Interviewer: The target is a DUF721 domain-containing protein from Bacteroidota.

Target sequence: MTNKYISPTSRQPGTTTVKEAFDKLLQVYKLRGRFNETYLEAFWGRMMGQTIASRTTRLYVRDSVLYIELSSAPLRNELVNAKQKVIQLVNKEIGSEVITDVIFI

Starting nanobody: QLQLVESGGGLVQPGGSLRLSCEASGFTFELSIMYWYRQAPGKQRELVAFISAVLISDYADSVKGRFTISRDNAKNTVYLQMNSLRPEDTAIYYCVTDDYEGGDLIPYWGKGTPVTVSS

Structure prediction before any mutation:
């Protein structure tokens, strides 16, 4: 195996819909491969600290939405005000814009 | 090669003010919580304040209302503004962050900057 070059002309014209479906599958794969529940918990803890992480009972992604279950109502109310920043930072960690919303339960 | 370098400590009279700085490197600063801890002579290290990656912050009761933690992500720097200083605030102040290692978050400590509040 000696050819590592991929030609730009190897694109398939007239397949924009197929490319869009493929890109969505790649995003789902990246999410499942990078952000399983254990990885999300570690990342959340690094971002928010042990105090907030210990009050977080579950983290999961469904339909491009990150759900964060918290055992503290005061903490939940405080984090709702940071929703947009959480989205920004999670997508930065993923390396692409895959999370569109965060819901605190 | 995570590094945390504190500065801004010194000798100050009661009622005075100091601003501590901590320059960070070797990790993605804006994605990480930052802490200030202190250790007074003969006492255990205690949490003073923290500021999360989403700017949620909180303080030990003993400093609430007098100290303010802040961060500047463009400079990879966290600050502690200390006002109305008291002799009991005399301590070595440490900048701290959590490092992910072996499935656990383990604190990484700076070398500290000494603060003395004395007349």
């Amino acid at each position: 195996m000696t050819n590592k070059y991929i030609s730009p002309t190897s694109r398939q014209p007239g397949t924009t819909t197929v490319k869009e479906a493929f890109d969505k599958l790649l995003q789902v794969y990246k999410l499942r491969g990078r952000f399983n529940e254990t990885y999300l918990e570690a990342f959340w803890g690094r971002m928010m600290g042990q105090t907030i992480a210990s009050r977080t009972t579950r983290l999961y992604v469904r339909d491009s939405v990150l759900y964060i279950e918290l055992s503290s109502a005061p903490l939940r109310n405080e984090l709702v005000n940071a929703k947009q920043k959480v989205i920004q930072l999670v997508n930065k960690e993923i390396g692409s814009e895959v999370i569109t919303d965060v819901i605190f339960i | 090669q995570l590094q945390l370098v504190e500065s801004g400590g010194g000798l100050v009279q009661p009622g005075g003010s100091l601003r501590l700085s901590c320059e960070a490197s070797g990790f993605t600063f804006e994605l990480s919580i930052m802490y200030w801890y202190r250790q007074a002579p003969g006492k255990q290290r205690e949490l003073v304040a923290f500021i999360s990656a989403v700017l949620i912050s909180d303080y030990a009761d003993s400093v609430k209302g007098r100290f303010t933690i802040s961060r500047d992500n463009a400079k990879n720097t966290v600050y502690l503004q200390m006002n109305s200083l008291r002799p009991e605030d005399t301590a070595i102040y440490y900048c701290v962050t959590d490092d992910y290692e072996g499935g656990d978050l383990i604190p990484y400590w700076g070398k500290g900057t000494p603060v003395t509040v004395s007349s």

Designer: All the structures and changes in binding here come from computation, not measurement.

Interviewer: Numbering sequentially along each chain, the first trial changes the binder's Tyr100 to Asn, in CDR3. The tyrosine rests against target Ala42. What happens?

Designer: Predicted affinity is about the same, so the parent sequence, meaning the best design so far, stays. Asn100 only grazes Ala42, while binder Leu31 picks up a contact with target Phe43. The aromatic ring appears dispensable.

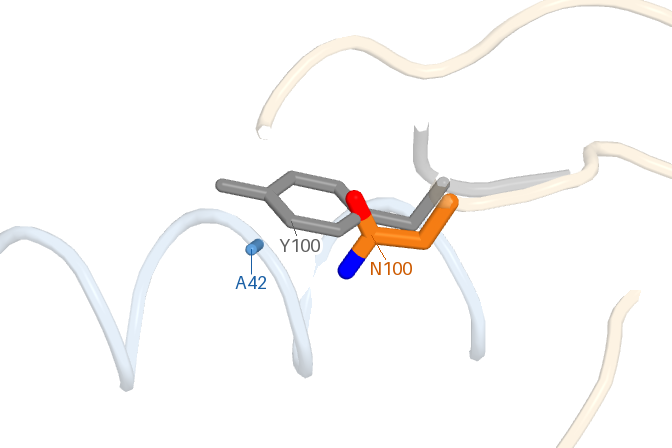
Tyr100 to Asn beside target Ala42, with the old side chain in gray, the new one in orange and the target in blue. Only one of the repeated predictions is pictured each time, with dashes for its possible hydrogen bonds; a bond that most other predictions lack is treated as absent in the text.

Interviewer: In CDR1, binder Ile33 lies against target Met48 and Gly49, and its backbone hydrogen-bonds to that of target Arg46. What about Ile33 to Asp?

Designer: That variant is predicted to bind far worse, and it has no reliable modelled placement on the target. A likely reason is that a carboxylate so close to the paired backbones would have to shed water without adequate compensation.

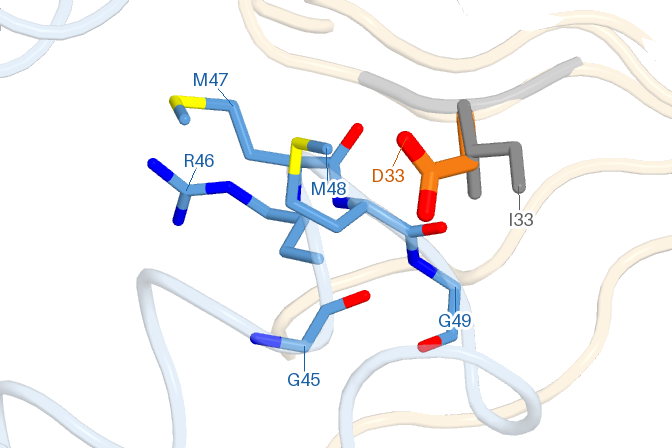
Ile33 to Asp, overlaid on the parent's pose, with target Arg46, Met47, Met48 and Gly49.

Interviewer: Binder Ser52, in CDR2, also touches target Met48. How does Ser52 to Leu fare?

Designer: The modelled interaction gets much weaker, and no convincing complex emerges. Leucine usually suits a methionine neighbour, so I suspect the trouble is size: serine may occupy a gap too narrow for it.

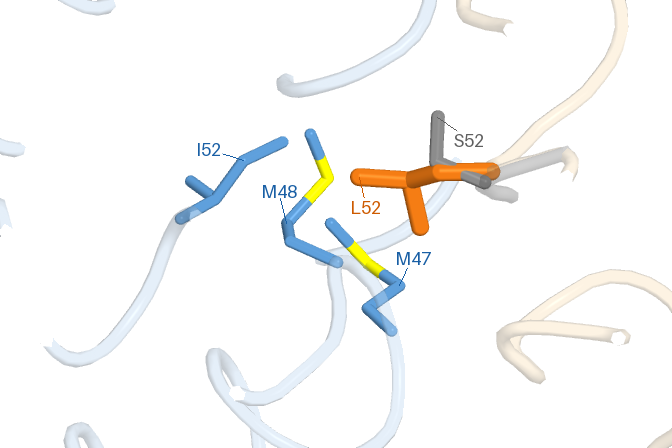
Ser52 to Leu, placed on the parent's pose, near target Met47, Met48 and Ile52.

Interviewer: Further along CDR2, binder Ile56 sits against target Glu78 and Leu79. What does Ile56 to His do?

Designer: It is neither superior nor inferior by the score, and it isn't carried forward. His56 keeps both contacts, reaches target Ile52 and hydrogen-bonds to Glu78. The new bond may merely repay the cost of partly burying a polar ring.

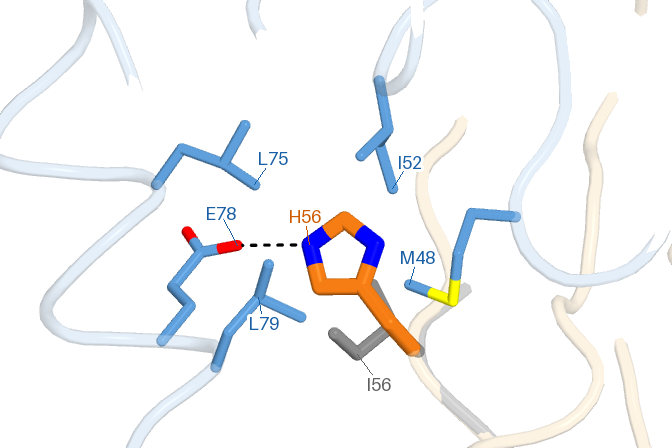
Ile56 to His among target Ile52, Leu75, Glu78 and Leu79.

Interviewer: And Ile56 to Arg, replacing the same isoleucine beside target Glu78 and Leu79?

Designer: Predicted affinity decreases sharply, and the binding arrangement becomes uncertain. One might expect a salt bridge with Glu78, but much of the surrounding surface is hydrophobic. The site seems to accept a compact, mostly neutral histidine more readily than a long, charged arginine.

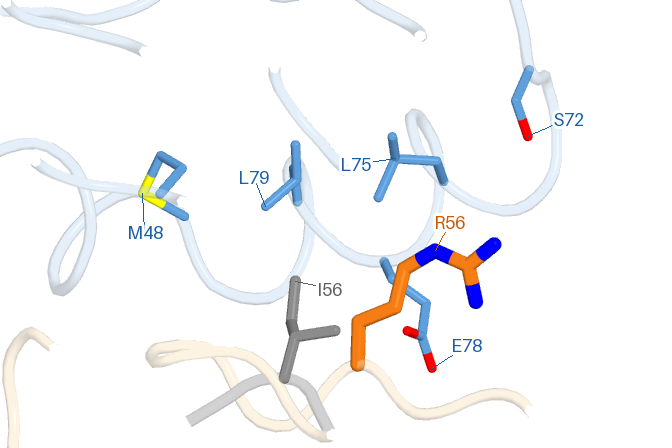
Ile56 to Arg, with target Met48, Leu75, Glu78 and Leu79.

Interviewer: Returning to binder Tyr100 and its contact with target Ala42, what does Tyr100 to Trp give?

Designer: The modelled interaction is about as strong as before, so tyrosine stays. Trp100 also rests on Ala42, while binder Val54 loses its contact with target Val86. With both a smaller and a larger side chain tolerated, this position probably contributes little.

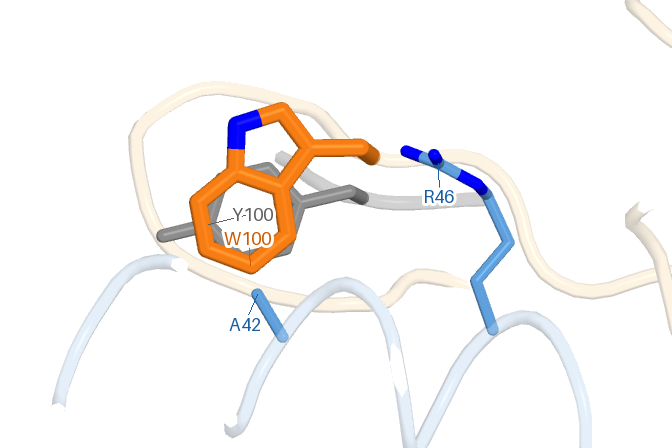
Tyr100 to Trp next to target Ala42 and Arg46.

Interviewer: In the parent sequence, binder Val54, in CDR2, nestles among target Met48, Ala82, Lys85 and Val86. What follows from Val54 to Lys?

Designer: It is predicted to bind far more weakly, with no dependable pose. Valine appears to fill a small hydrophobic pocket between helices. Lysine would probably crowd it and bring a positive charge close to Lys85.

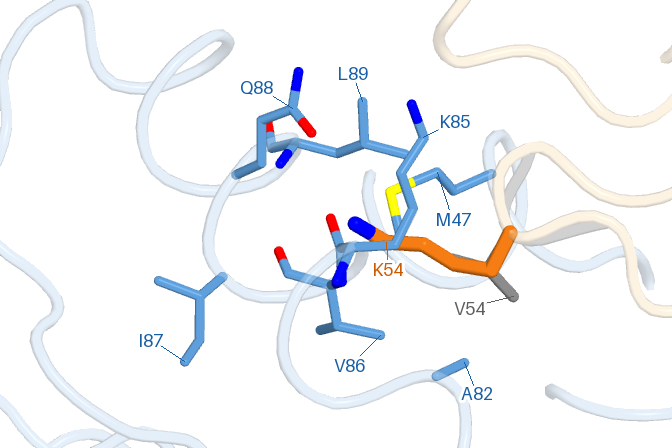
Val54 to Lys, superimposed on the parent's pose, near target Ala82, Lys85, Val86 and Leu89.

Interviewer: Back in CDR1, binder Leu31 leans on target Leu89. How about Leu31 to Asn?

Designer: The variant is far inferior by the score and cannot be placed with confidence. Asparagine is roughly leucine's size but polar, which suggests that the hydrophobic contact between the two leucines matters.

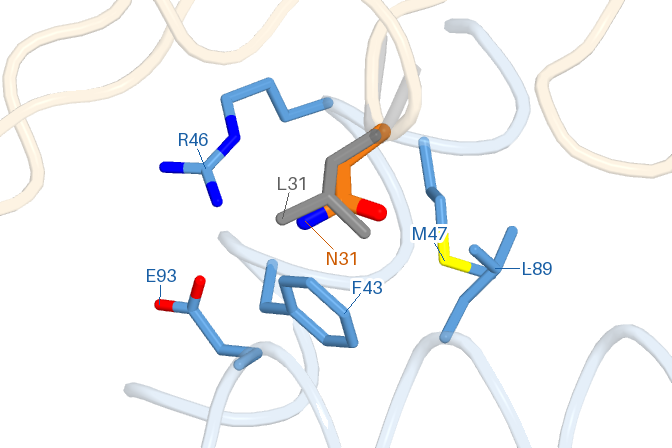
Leu31 to Asn, overlaid on the parent's pose, with target Phe43, Met47, Leu89 and Glu93.

Interviewer: Binder Pro107, in CDR3, has no consistent contact with the target. What comes of Pro107 to Arg?

Designer: Predicted affinity increases, and this becomes the parent sequence. Arg107 makes no lasting contact either, but binder Asp99 gains a salt bridge with target Arg46. The effect looks indirect. Proline restricts the backbone, and removing it may let CDR3 settle differently.

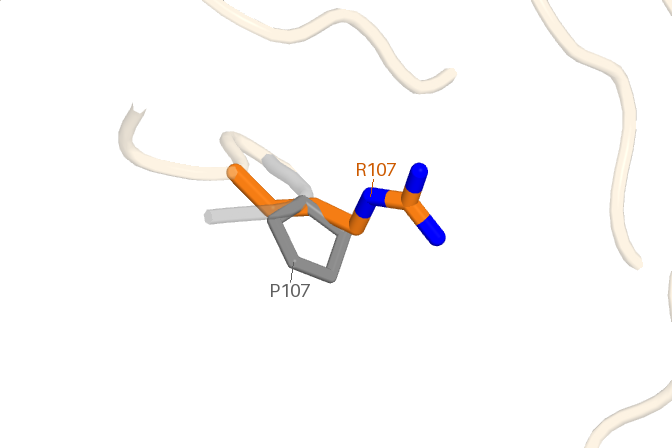
Pro107 to Arg, with no target residue near enough to be drawn.

Interviewer: With Arg107 in place, the next substitution is Ile33 to Ala. The isoleucine touches target Met48 and Gly49 and shares a backbone hydrogen bond with Arg46. What is the result?

Designer: It is predicted to bind far more tightly, so Ala33 joins the parent sequence. The backbone bond survives, though the packing against Met48 and Gly49 goes. Binder Tyr35 now hydrogen-bonds to the backbone of target Gln50, and binder Phe50 meets target Ile52. I infer that isoleucine's bulk holds the surfaces apart. Alanine would relieve that without the charge that aspartate brings.

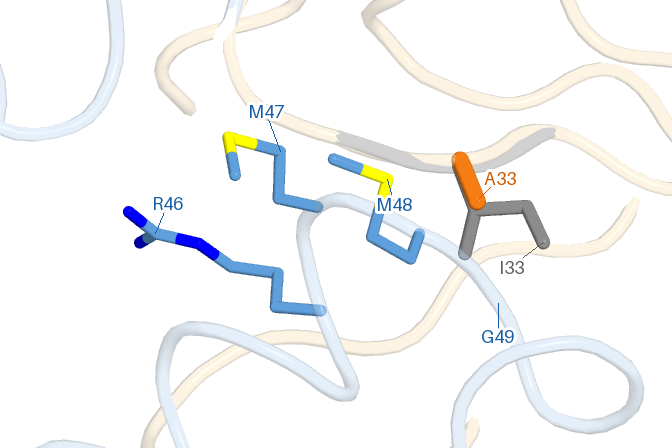
Ile33 to Ala, with the old binder laid onto the new pose beside target Arg46, Met47, Met48 and Gly49.

Interviewer: Binder Glu101, in CDR3, makes no persistent target contact. What does Glu101 to Asp change?

Designer: The modelled interaction is essentially unchanged, and Glu101 stays. Aspartate keeps the charge on a shorter side chain and likewise finds no regular partner, so there is probably little to gain or lose.

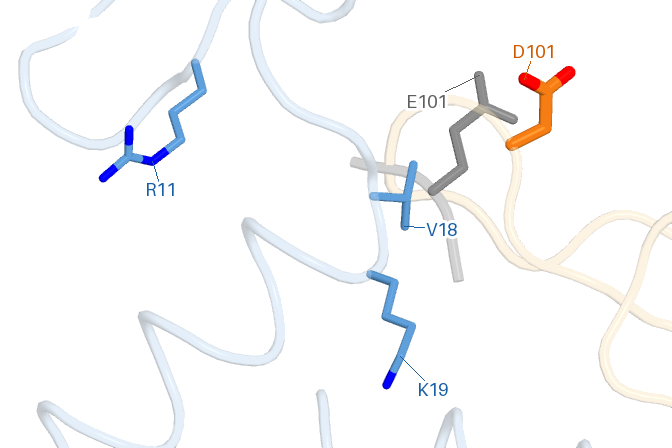
Glu101 to Asp, with target Arg11, Val18 and Lys19.

Interviewer: Val54 to Lys comes up again, now on the binder carrying Ala33 and Arg107. The valine still contacts target Met48, Ala82, Lys85 and Val86. How does it go here?

Designer: Once more it is predicted to bind much worse, without a trustworthy pose. The same result in two backgrounds supports the idea that the pocket itself is unsuited to a long, charged side chain.

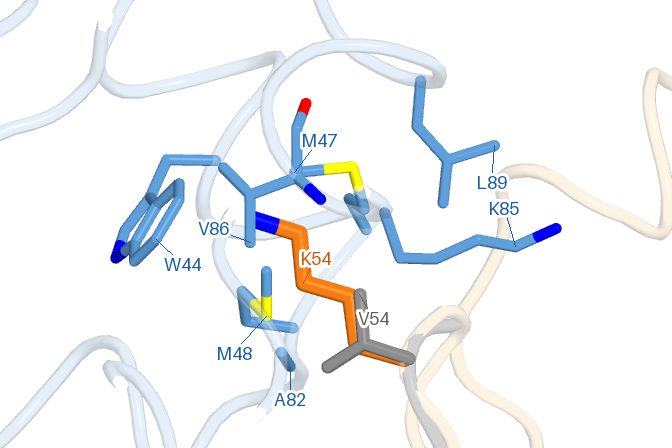
Val54 to Lys, set on the parent's pose, among target Met48, Ala82, Lys85 and Val86.

Interviewer: Binder Ser32, in CDR1, only brushes target Arg46 and Met47. What about Ser32 to Tyr?

Designer: The modelled interaction gets stronger, and Tyr32 enters the parent sequence. It lies against Arg46, and binder Ala33 adds a backbone hydrogen bond with target Met47, while binder Leu31 loses a contact with target Glu93. An aromatic ring offers arginine a broad surface, which may help steady the neighbouring backbone pairing.

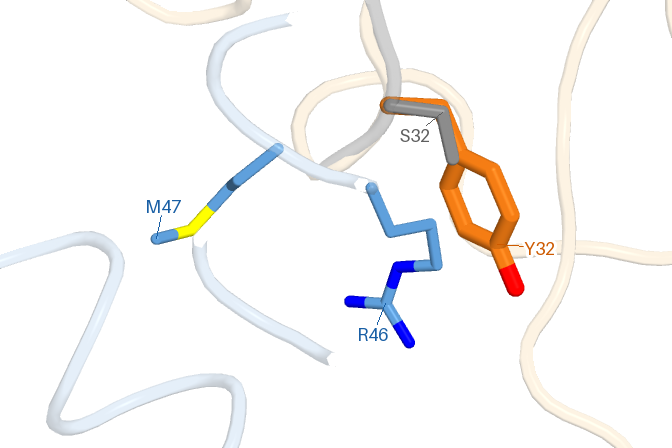
Ser32 to Tyr beside target Arg46 and Met47.

Interviewer: In this parent sequence, binder Arg107 has a glancing contact with target Gln50. How does Arg107 to Lys compare?

Designer: It is predicted to bind about as well, so arginine remains. Lys107 skims Gln50 in the same way, and the backbone of binder Leu31 gains a hydrogen bond to target Arg46 with no evident benefit. Arginine's particular head group seems unnecessary.

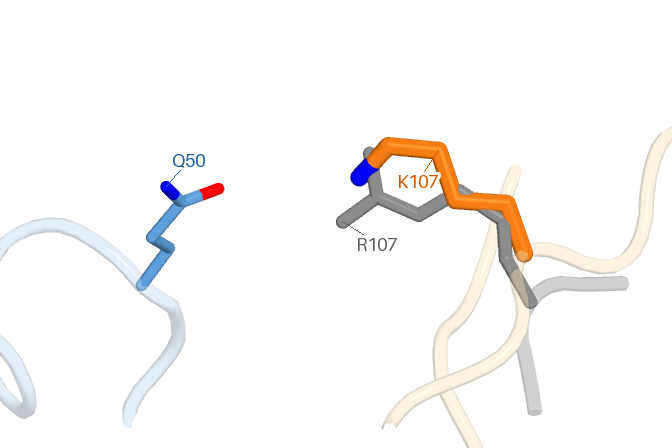
Arg107 to Lys near target Gln50.

Interviewer: Binder Ile56 now rests on target Ile52, Glu78 and Leu79. What happens with Ile56 to Leu?

Designer: Predicted affinity holds roughly level, and the parent sequence keeps isoleucine. Leucine touches the same residues. Together with the histidine and arginine trials, this suggests that exact shape matters little if the side chain is of moderate size and largely uncharged.

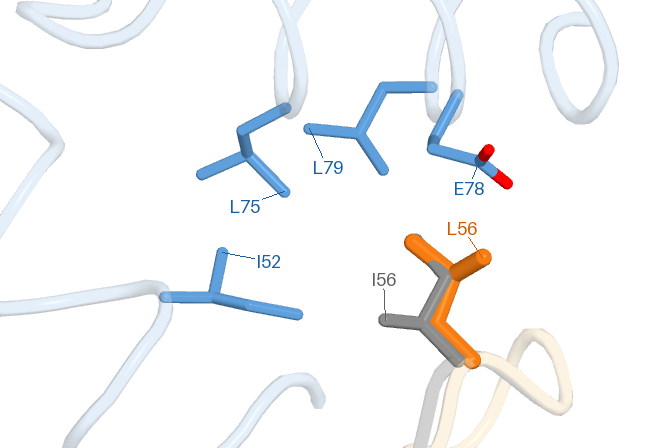
Ile56 to Leu among target Ile52, Leu75, Glu78 and Leu79.

Interviewer: And Arg107 to Ser, replacing the binder arginine that just reaches target Gln50?

Designer: The two are comparable by the score, so Arg107 is retained. Serine has no stable target contact, and the binder's pose shifts. Since arginine, lysine and serine fare alike, the earlier gain probably owes more to losing proline than to adding positive charge.

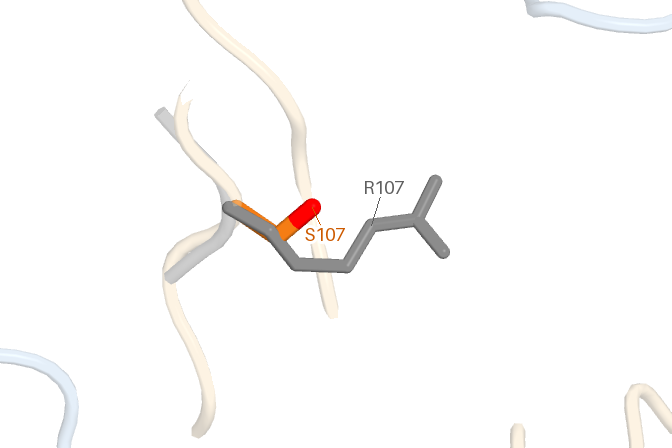
Arg107 to Ser, with the old binder laid onto the new pose and no target residue close enough to show.

Interviewer: Which design comes out best overall?

Designer: The one combining Pro107 to Arg, Ile33 to Ala and Ser32 to Tyr. It is predicted to bind far better than the starting nanobody, and its interface is modelled with confidence.

Its sequence is: QLQLVESGGGLVQPGGSLRLSCEASGFTFELYAMYWYRQAPGKQRELVAFISAVLISDYADSVKGRFTISRDNAKNTVYLQMNSLRPEDTAIYYCVTDDYEGGDLIRYWGKGTPVTVSS

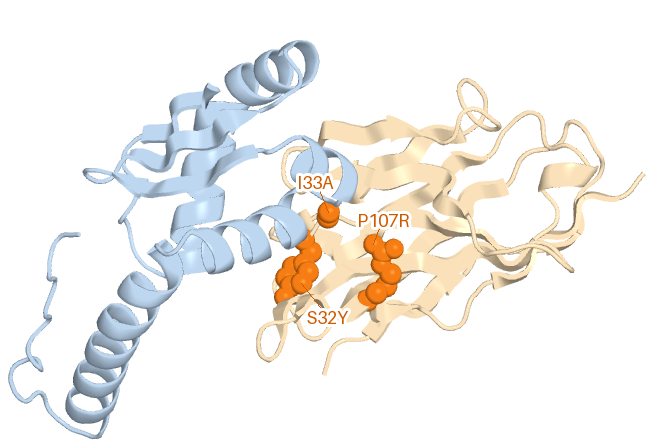
The whole final complex, with the target in pale blue, the binder in pale orange and the side chains that differ from the start as orange spheres.

Interviewer: So what does this target want from a binder?

Designer: The predictions favor a CDR1 that pairs its backbone closely with target Arg46 and Met47. That goes with a small, uncharged alanine at binder position 33 and a tyrosine at 32 lying against Arg46. They also favor hydrophobic anchors, with binder Leu31 on target Leu89 and binder Val54 in the pocket formed by target Met48, Ala82, Lys85 and Val86. Binder position 52 appears to need a small residue such as serine, while 56 accepts isoleucine, leucine or histidine. Binder Glu30 forms a salt bridge with target Lys92, though no trial tests its contribution.

CDR3 is more permissive, tolerating the substitutions tried at 100 and 101, and arginine, lysine or serine at 107. What the predictions argue against in the binder is proline at 107, bulk at 33 or 52, a polar replacement at 31, and charged side chains at 33, 54 or 56.